The target was a GH25 family lysozyme from Lactobacillales.

Target sequence: GASSNKQANTDTILYGMRRIKQAGYTPMYYSYKPFTLQYVYYQQILAEFPDSLWMAAYPNYNVTPYPNYNVFPSMDGVAIYQFTSTYVAGGLDGNIDLTGITDNGYNGSIKDDDGKVTVKPDTETPAIDQGQQANDTPKNDIKAGFKVKVNFSASTWSTGQVIPQWVKGNSYTVKEVSGTKVLLDGIMSWINRKDVE

Starting nanobody, numbered sequentially along the chain: QVQLQESGGGLVQPGGSLRLSCAASGDTDKVFIMGWYRQAPGHQRELVAVKLNEGVAIYTESVKGRFTISRDNARKMVYLQMNSLKPEDTAVYYCNAKVLIPFPGFGLIEKYWGQGTQVTVSS

A model of the two together, with the target as the first chain:
């Protein structure tokens, strides 16, 4: 079934990451949010390799020299955000390190006041602050007529009713915006802005 | 594989200037970030300056305003201009490169170091 495929996928990823670590490198899980939520138990990856997610999410395919945090793939453990494949004309991946994982890998991990284990940077950077802020900030510039994708991490409509699985990962036109809520055309259901991208 | 070669170190009097250079060769297309670290005798290696991919430079506090990092991507070079040098700047300076390599479902991070160049600030 779907869950056994998801576990097999996760086991394969962990095996590969362990082999990369044994070879003396810092392993990462490289993917994008909708695929990860559908096919991988990523919390199992984070339990062994904290802050190991290297996640891609692009606003479009135009030249993008800076991260657009309005499309940030909010998830626990995102350490590297690949914000574009078109950093320059003709193509080039654009990445930003949001935790300092490129400094020390998993060595010297820090335990915060809540007991959460995170990686240790060599220095504080604006990118680390921007990553934290992006996870805490509702998506900006969502207006009627825009297309948004429902995050796989979304659990309930604004009314508290459960969002069906077939809705998640699909894109919908925004019919109306009201404060922190977004009305999806076609479905005609209100969703919190944090649950779309 | 990335190889890093530093140059430009030497002996200088307090208040003097030096320009360190680092040439990267090999598989340099995946180089993400380059920077400079230093290690004085009896101390751990510490960050001096790093040039981030968004064009921002970060400096350790003790060199801020005196040191400038720059990068020439066409020549695969990174530089450290060191002005107003002080005896406490005496150290071996190391060039560092961080490389990101994606694979389907995976990725890895590699770090590369040069052999170091000695900077000595003494009257």
């Amino acid at each position: 079934g779907a869950s056994s495929n998801k576990q097999a996928n996760t086991d394969t990823i962990l095996y590969g990451m362990r082999r990369i670590k044994q070879a003396g490198y810092t392993p990462m899980y490289y993917s994008y949010k909708p695929f990860t939520l559908q096919y991988v138990y990523y919390q199992q990856i984070l339990a062994e390799f904290p802050d190991s997610l290297w996640m891609a999410a692009y606003p479009n395919y135009n030249v993008t020299p800076y991260p657009n945090y309005n499309v940030f793939p909010s998830m626990d453990g995102v350490a590297i955000y690949q914000f574009t494949s078109t950093y320059v004309a003709g193509g080039l991946d654009g990445n930003i390190d949001l935790t300092g994982i490129t400094d020390n890998g998993y060595n010297g991990s820090i335990k915060d006041d809540d007991g959460k284990v995170t990686v240790k940077p060599d220095t504080e950077t604006p990118a680390i602050d921007q990553g934290q802020q992006a996870n805490d900030t509702p998506k900006n510039d969502i207006k009627a007529g825009f297309k948004v994708k429902v995050n796989f991490s979304a659990s309930t409509w604004s009314t508290g009713q459960v969002i069906p699985q077939w809705v998640k990962g699909n894109s919908y036109t925004v019919k109306e915006v009201s404060g922190t809520k977004v009305l999806l055309d076609g479905i005609m259901s209100w969703i919190n802005r944090k649950d779309v991208e | 594989q990335v190889q890093l070669q530093e140059s430009g170190g030497g002996l200088v009097q307090p208040g003097g200037s030096l320009r360190l250079s680092c040439a990267a060769s090999g598989d340099t297309d995946k180089v993400f970030i380059m920077g400079w670290y230093r290690q004085a005798p009896g101390h751990q290696r510490e960050l001096v300056a790093v040039k981030l991919n968004e064009g921002v430079a970060i400096y350790t506090e003790s060199v801020k305003g005196r040191f400038t990092i720059s990068r020439d991507n066409a020549r695969k070079m990174v530089y450290l201009q060191m002005n107003s040098l002080k005896p406490e700047d005496t150290a071996v300076y190391y060039c560092n490169a961080k490389v990101l390599i994606p694979f389907p479902g995976f990725g890895l991070i590699e770090k590369y170091w040069g052999q170091g160049t000695q900077v000595t600030v003494s009257s």

All structures and effects on binding were computed, and none was measured by experiment.

The first design was N53→S + G107→T + L108→P. Binder N53 had hydrogen-bonded to target Y87 and N95, G107 had paired backbones with target M28, and L108 had rested against target I20 and Y25. Note on these changes: predicted binding went down sharply. No reliable pose emerged. Threonine may have crowded the backbone pairing, or proline distorted it.

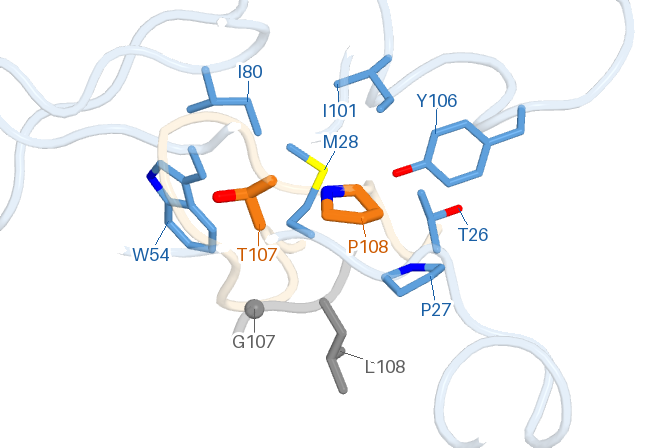
G107→T + L108→P laid onto the earlier pose near target T26, P27 and M28, with old side chains gray, new ones orange and target residues blue. These views use one predicted model apiece and draw its polar contacts as dashes; the text follows the consensus of the predictions, so the two can differ.

In G105→E + L108→R + I109→V, binder G105 had grazed target I13 and M28 to Y30, and L108 had touched target I20 and Y25. Binder I109 had paired backbones with target T26 and touched M28, I101 and T102. Re: this design, it was predicted to bind more loosely than the start. The pose shifted, leaving binder E105 and R108 without steady partners and V109 against target Y32. New charges may have suited this largely nonpolar patch poorly.

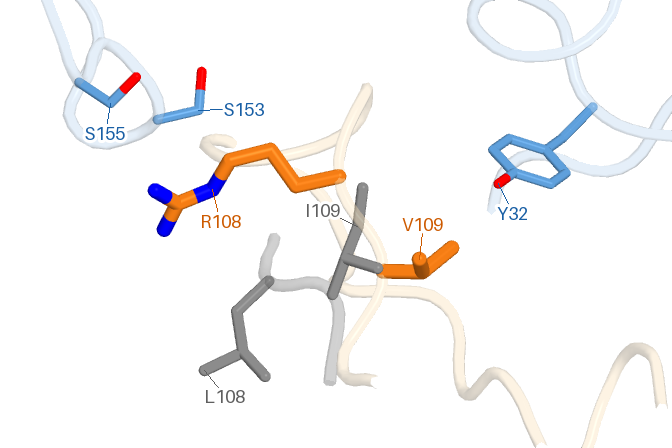
I109→V + L108→R near target Y32, S153 and S155, with the old binder laid onto the new pose.

F106→M + G107→L replaced a ring lying against target I13, G16, M17 and I20, and the glycine paired with target M28. Introduced into the starting binder, the pair was a large setback for predicted binding. The binder could not be placed with confidence. As in the first design, position 107 may have lacked room for a side chain.

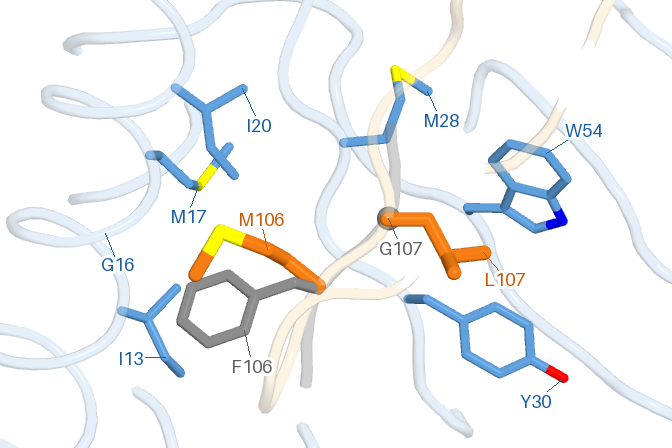
F106→M + G107→L beside target I13, G16, M17, I20 and M28.

Next came F32→K + I58→L. Binder F32 had covered target N95, I96, D97 and T102, while I58 had brushed target T123 to P126. My read on the pair: probably a large loss in predicted affinity. There was no dependable pose to explain it, though partly burying a lysine could have been costly.

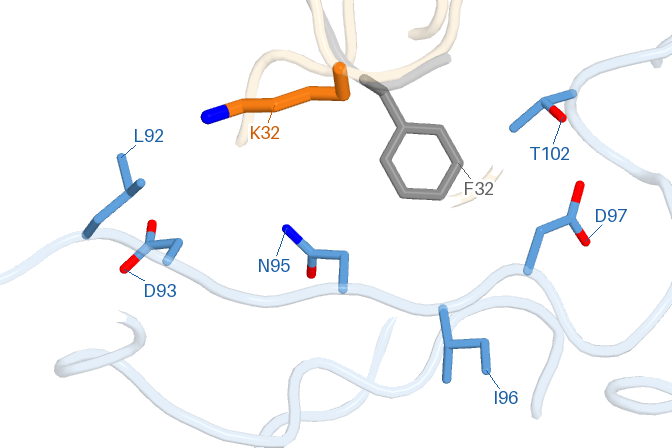
F32→K beside target N95, I96, D97 and T102.

In L52→Y + E110→N, the old side chains had touched target T125 and Y25, respectively. Honestly, the mutant looked like a wash in the predictions, and the start remained the best design so far. Binder Y52 reached target I96, N110 kept target Y25, and I58 picked up target T125. These gains may have offset losses such as the bond from binder N53 to target N95.

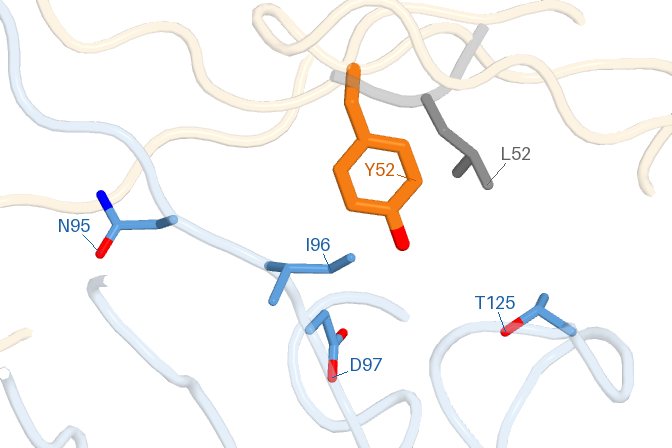
L52→Y beside target I96 and T125.

F32→L + L108→H altered the ring over target N95 to D97 and T102, and the leucine against target I20 and Y25. Note on this pair: predicted binding went up, and both changes were carried forward. Binder L32 kept target N95 and T102, and H108 kept the leucine's partners. Binder D29 reached target L92 and G105 paired backbones with target Y30, although binder F106 lost target I13 and M17. The CDR3 loop may have settled more favorably, through either change or both.

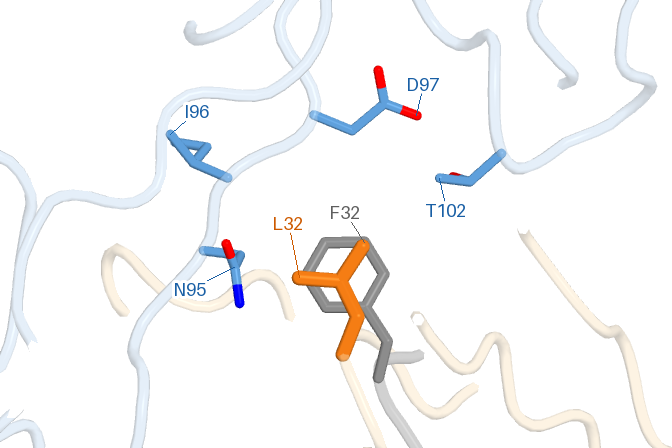
F32→L beside target N95, I96, D97 and T102.

In D29→S + I58→F + L100→R, binder D29 had touched target L92, I58 target T123, and L100 target W54, I80 and N95. Re: this trio, it was predicted to bind far more loosely than the best design so far. Its placement was uncertain. Forcing a charge against target W54 and I80 was a plausible cause, but was not tested alone.

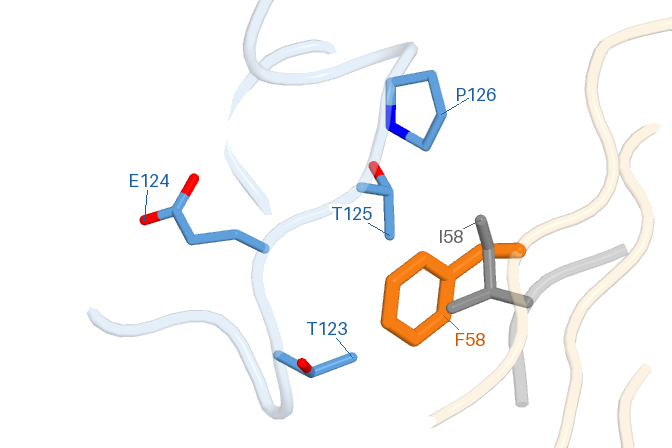
I58→F beside target T123, E124, T125 and P126.

H108→L + E110→F changed two residues touching target Y25, the histidine also meeting target I20. Introduced into this binder, they were a large setback for predicted binding. Binder F110 kept target Y25, but L108 held only target I20, and the backbone bond from binder I109 to target T26 disappeared. A loosened CDR3 may have been responsible.

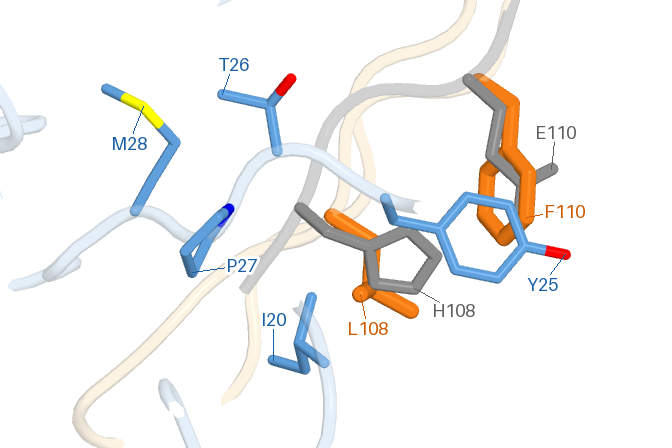
H108→L + E110→F beside target I20, Y25 and T26.

In L32→A + P102→R, the leucine had touched target N95 and T102, and the proline had sat against target Y30 and W54. My read: probably a loss in predicted affinity. Binder R102 kept both rings and added a salt bridge to target D93, but A32 had no lasting contact, and binder D29, L52 and V56 lost partners. The salt bridge apparently did not repay the lost packing.

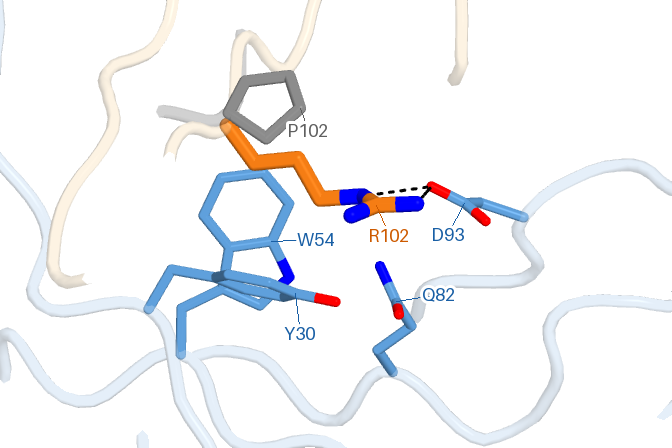
P102→R beside target Y30, W54 and D93.

E54→N + I109→L + E110→W followed. Binder E54 had skimmed target Y66, P67, I96 and A127, I109 had met target T26, M28, I101 and T102, and E110 target Y25. Honestly, the mutant looked like a step backward in the predictions. Binder N54 settled against target P67 and I96, the other two kept their partners, and binder V56 lost target P126. These contacts did not clearly explain the decline.

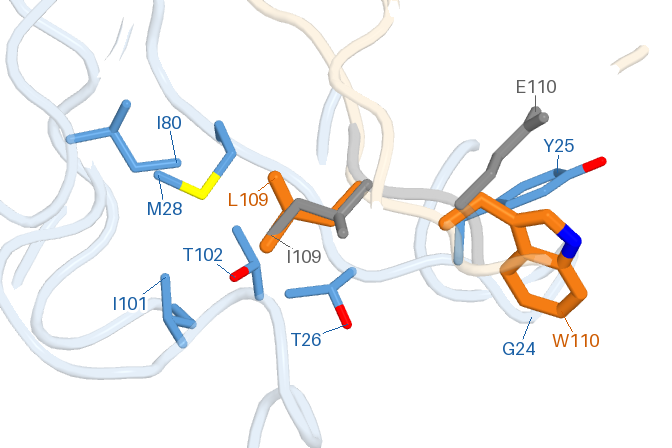
I109→L + E110→W beside target Y25, T26, M28 and T102.

L32→S + G107→M replaced the leucine against target N95 and T102 and the glycine paired with target M28. Note on these changes: predicted binding went down steeply. No trustworthy pose was found. Threonine, leucine and now methionine at binder 107 had all given this result, suggesting a need for glycine, though each came with other changes.

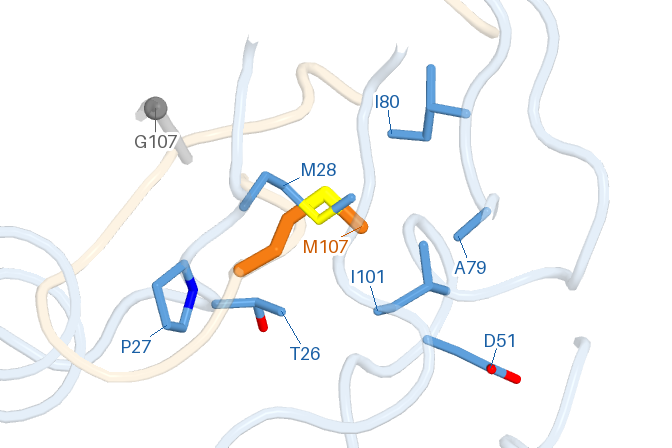
G107→M laid onto the earlier pose near target T26, M28, I80 and I101.

In L32→F + H108→L + E110→Y, binder L32 had touched target N95 and T102, H108 target I20 and Y25, and E110 target Y25. Re: this design, it was predicted to bind about like the best design so far, and was not kept. The new residues retained those partners and F32 added target D97, while binder G105 lost its bond to target Y30. The sequence differed from the start only by Y110, so tyrosine may have compensated for the two reversions.

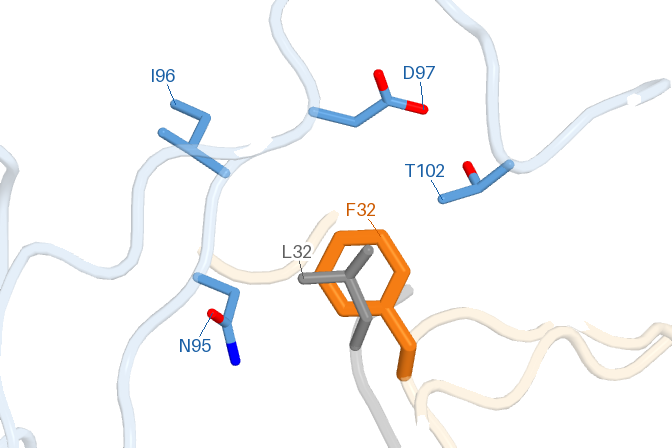
L32→F beside target N95, D97 and T102.

G105→R + I109→V altered residues whose backbones had paired with target Y30 and T26, respectively. Introduced into this binder, the pair was a setback for predicted binding. Binder R105 kept its bond and reached target I13 and F35, but V109 lost the bond to target T26 and touched only target T102. That lost pairing seemed the likelier cause.

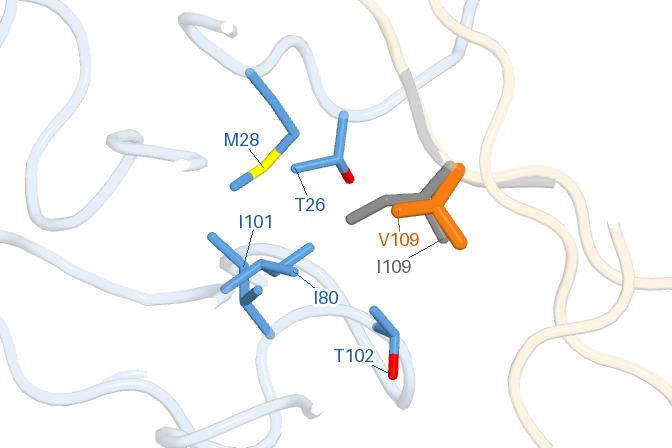
I109→V beside target T26, M28, I101 and T102.

In L52→P + N53→M + I109→S, binder L52 had touched target T125, N53 had bonded to target Y87 and N95, and I109 had met target T26, M28, I101 and T102. My read: probably a gain in predicted affinity, and all three were carried forward. Binder P52 had no stable partner, but M53 kept the backbone bond to target Y87 and lay against that residue and G94. Binder E54 gained target Y66 and F83, while S109 retained the target T26 bond and T102 contact. Better CDR2 packing may have outweighed the smaller side chain at 109.

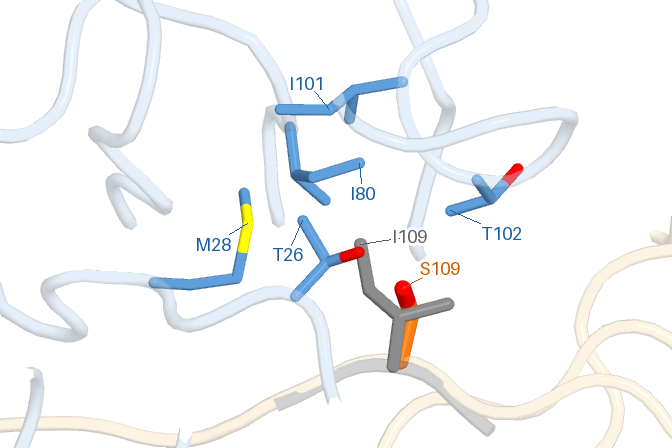
I109→S beside target T26, M28, I101 and T102.

L32→F + H108→L revisited the leucine now touching only target N95 and the histidine against target I20 and Y25. Honestly, the mutant looked like a big step backward in the predictions. Binder F32 added target D97 and T102, and L108 kept the histidine's partners, but binder M53 lost target G94 and G105 its bond to target Y30. The reversions may have unsettled both loops. Their cost appeared to depend on context, since they had been neutral in the design with Y110.

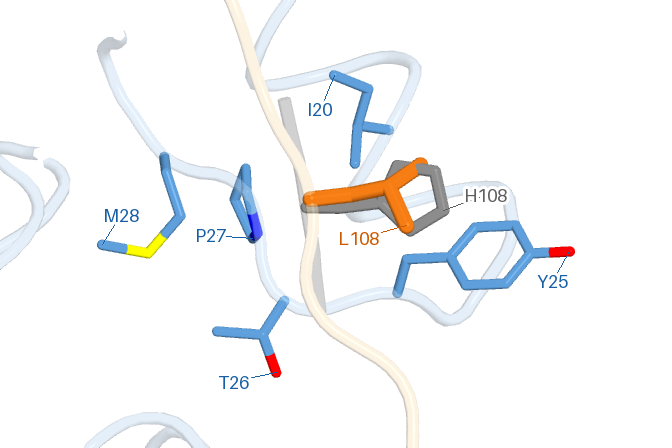
H108→L beside target I20 and Y25.

In D29→E + F106→I + S109→T, binder D29 had touched target L92, F106 target G16 and I20, and S109 target T26 and T102. Note on this trio: predicted binding went up, and the changes were kept. Binder E29 only grazed target L92, but I106 added target I13, T109 added target M28 while keeping its backbone bond, and V56 regained target P126. The branched side chains may have fitted more snugly, though neither was tested alone.

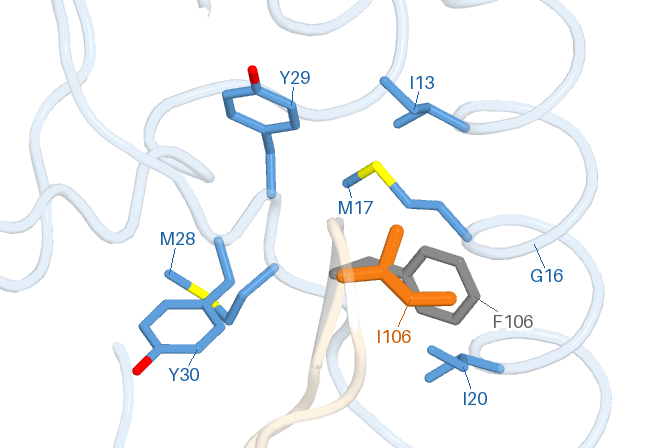
F106→I beside target I13, G16, M17 and I20.

That design was the best overall, with a confidently modelled interface and far better predicted binding than the start. It carried D29→E + F32→L + L52→P + N53→M + F106→I + L108→H + I109→T.

Final sequence: QVQLQESGGGLVQPGGSLRLSCAASGDTEKVLIMGWYRQAPGHQRELVAVKPMEGVAIYTESVKGRFTISRDNARKMVYLQMNSLKPEDTAVYYCNAKVLIPFPGIGHTEKYWGQGTQVTVSS

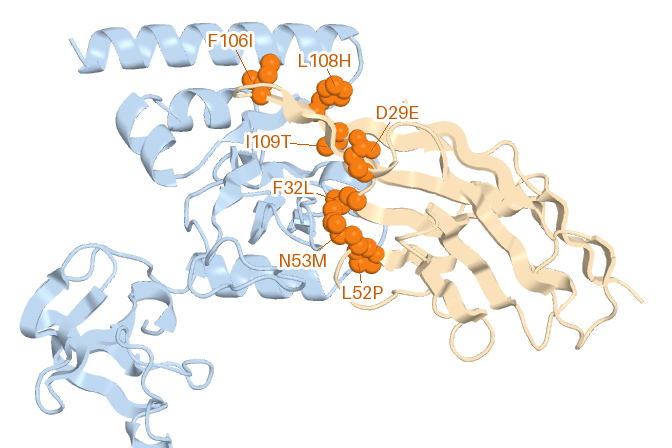
The whole final complex, with the target pale blue, the binder pale orange and side chains that differ from the start as orange spheres.

Against this target, the predictions favored a CDR3 that paired backbones through binder G105, G107 and T109 with target Y30, M28 and T26. Around it they favored nonpolar side chains: binder I106 on the target's I13 to I20 helix, L100 against target W54 and I80, and P102 against target Y30 and W54. Binder L32 and H108 were favored as a pair, and M53 against target Y87 as part of a group of changes. The final interface also retained binder K98 and K111 at target D103 and binder Y37 at target D122, none of which was varied. The predictions disfavored designs with a side chain at binder 107, arginine at 100, or lysine, alanine or serine at 32, as well as those that lost the backbone bond to target T26, though every such change was tried in combination with others.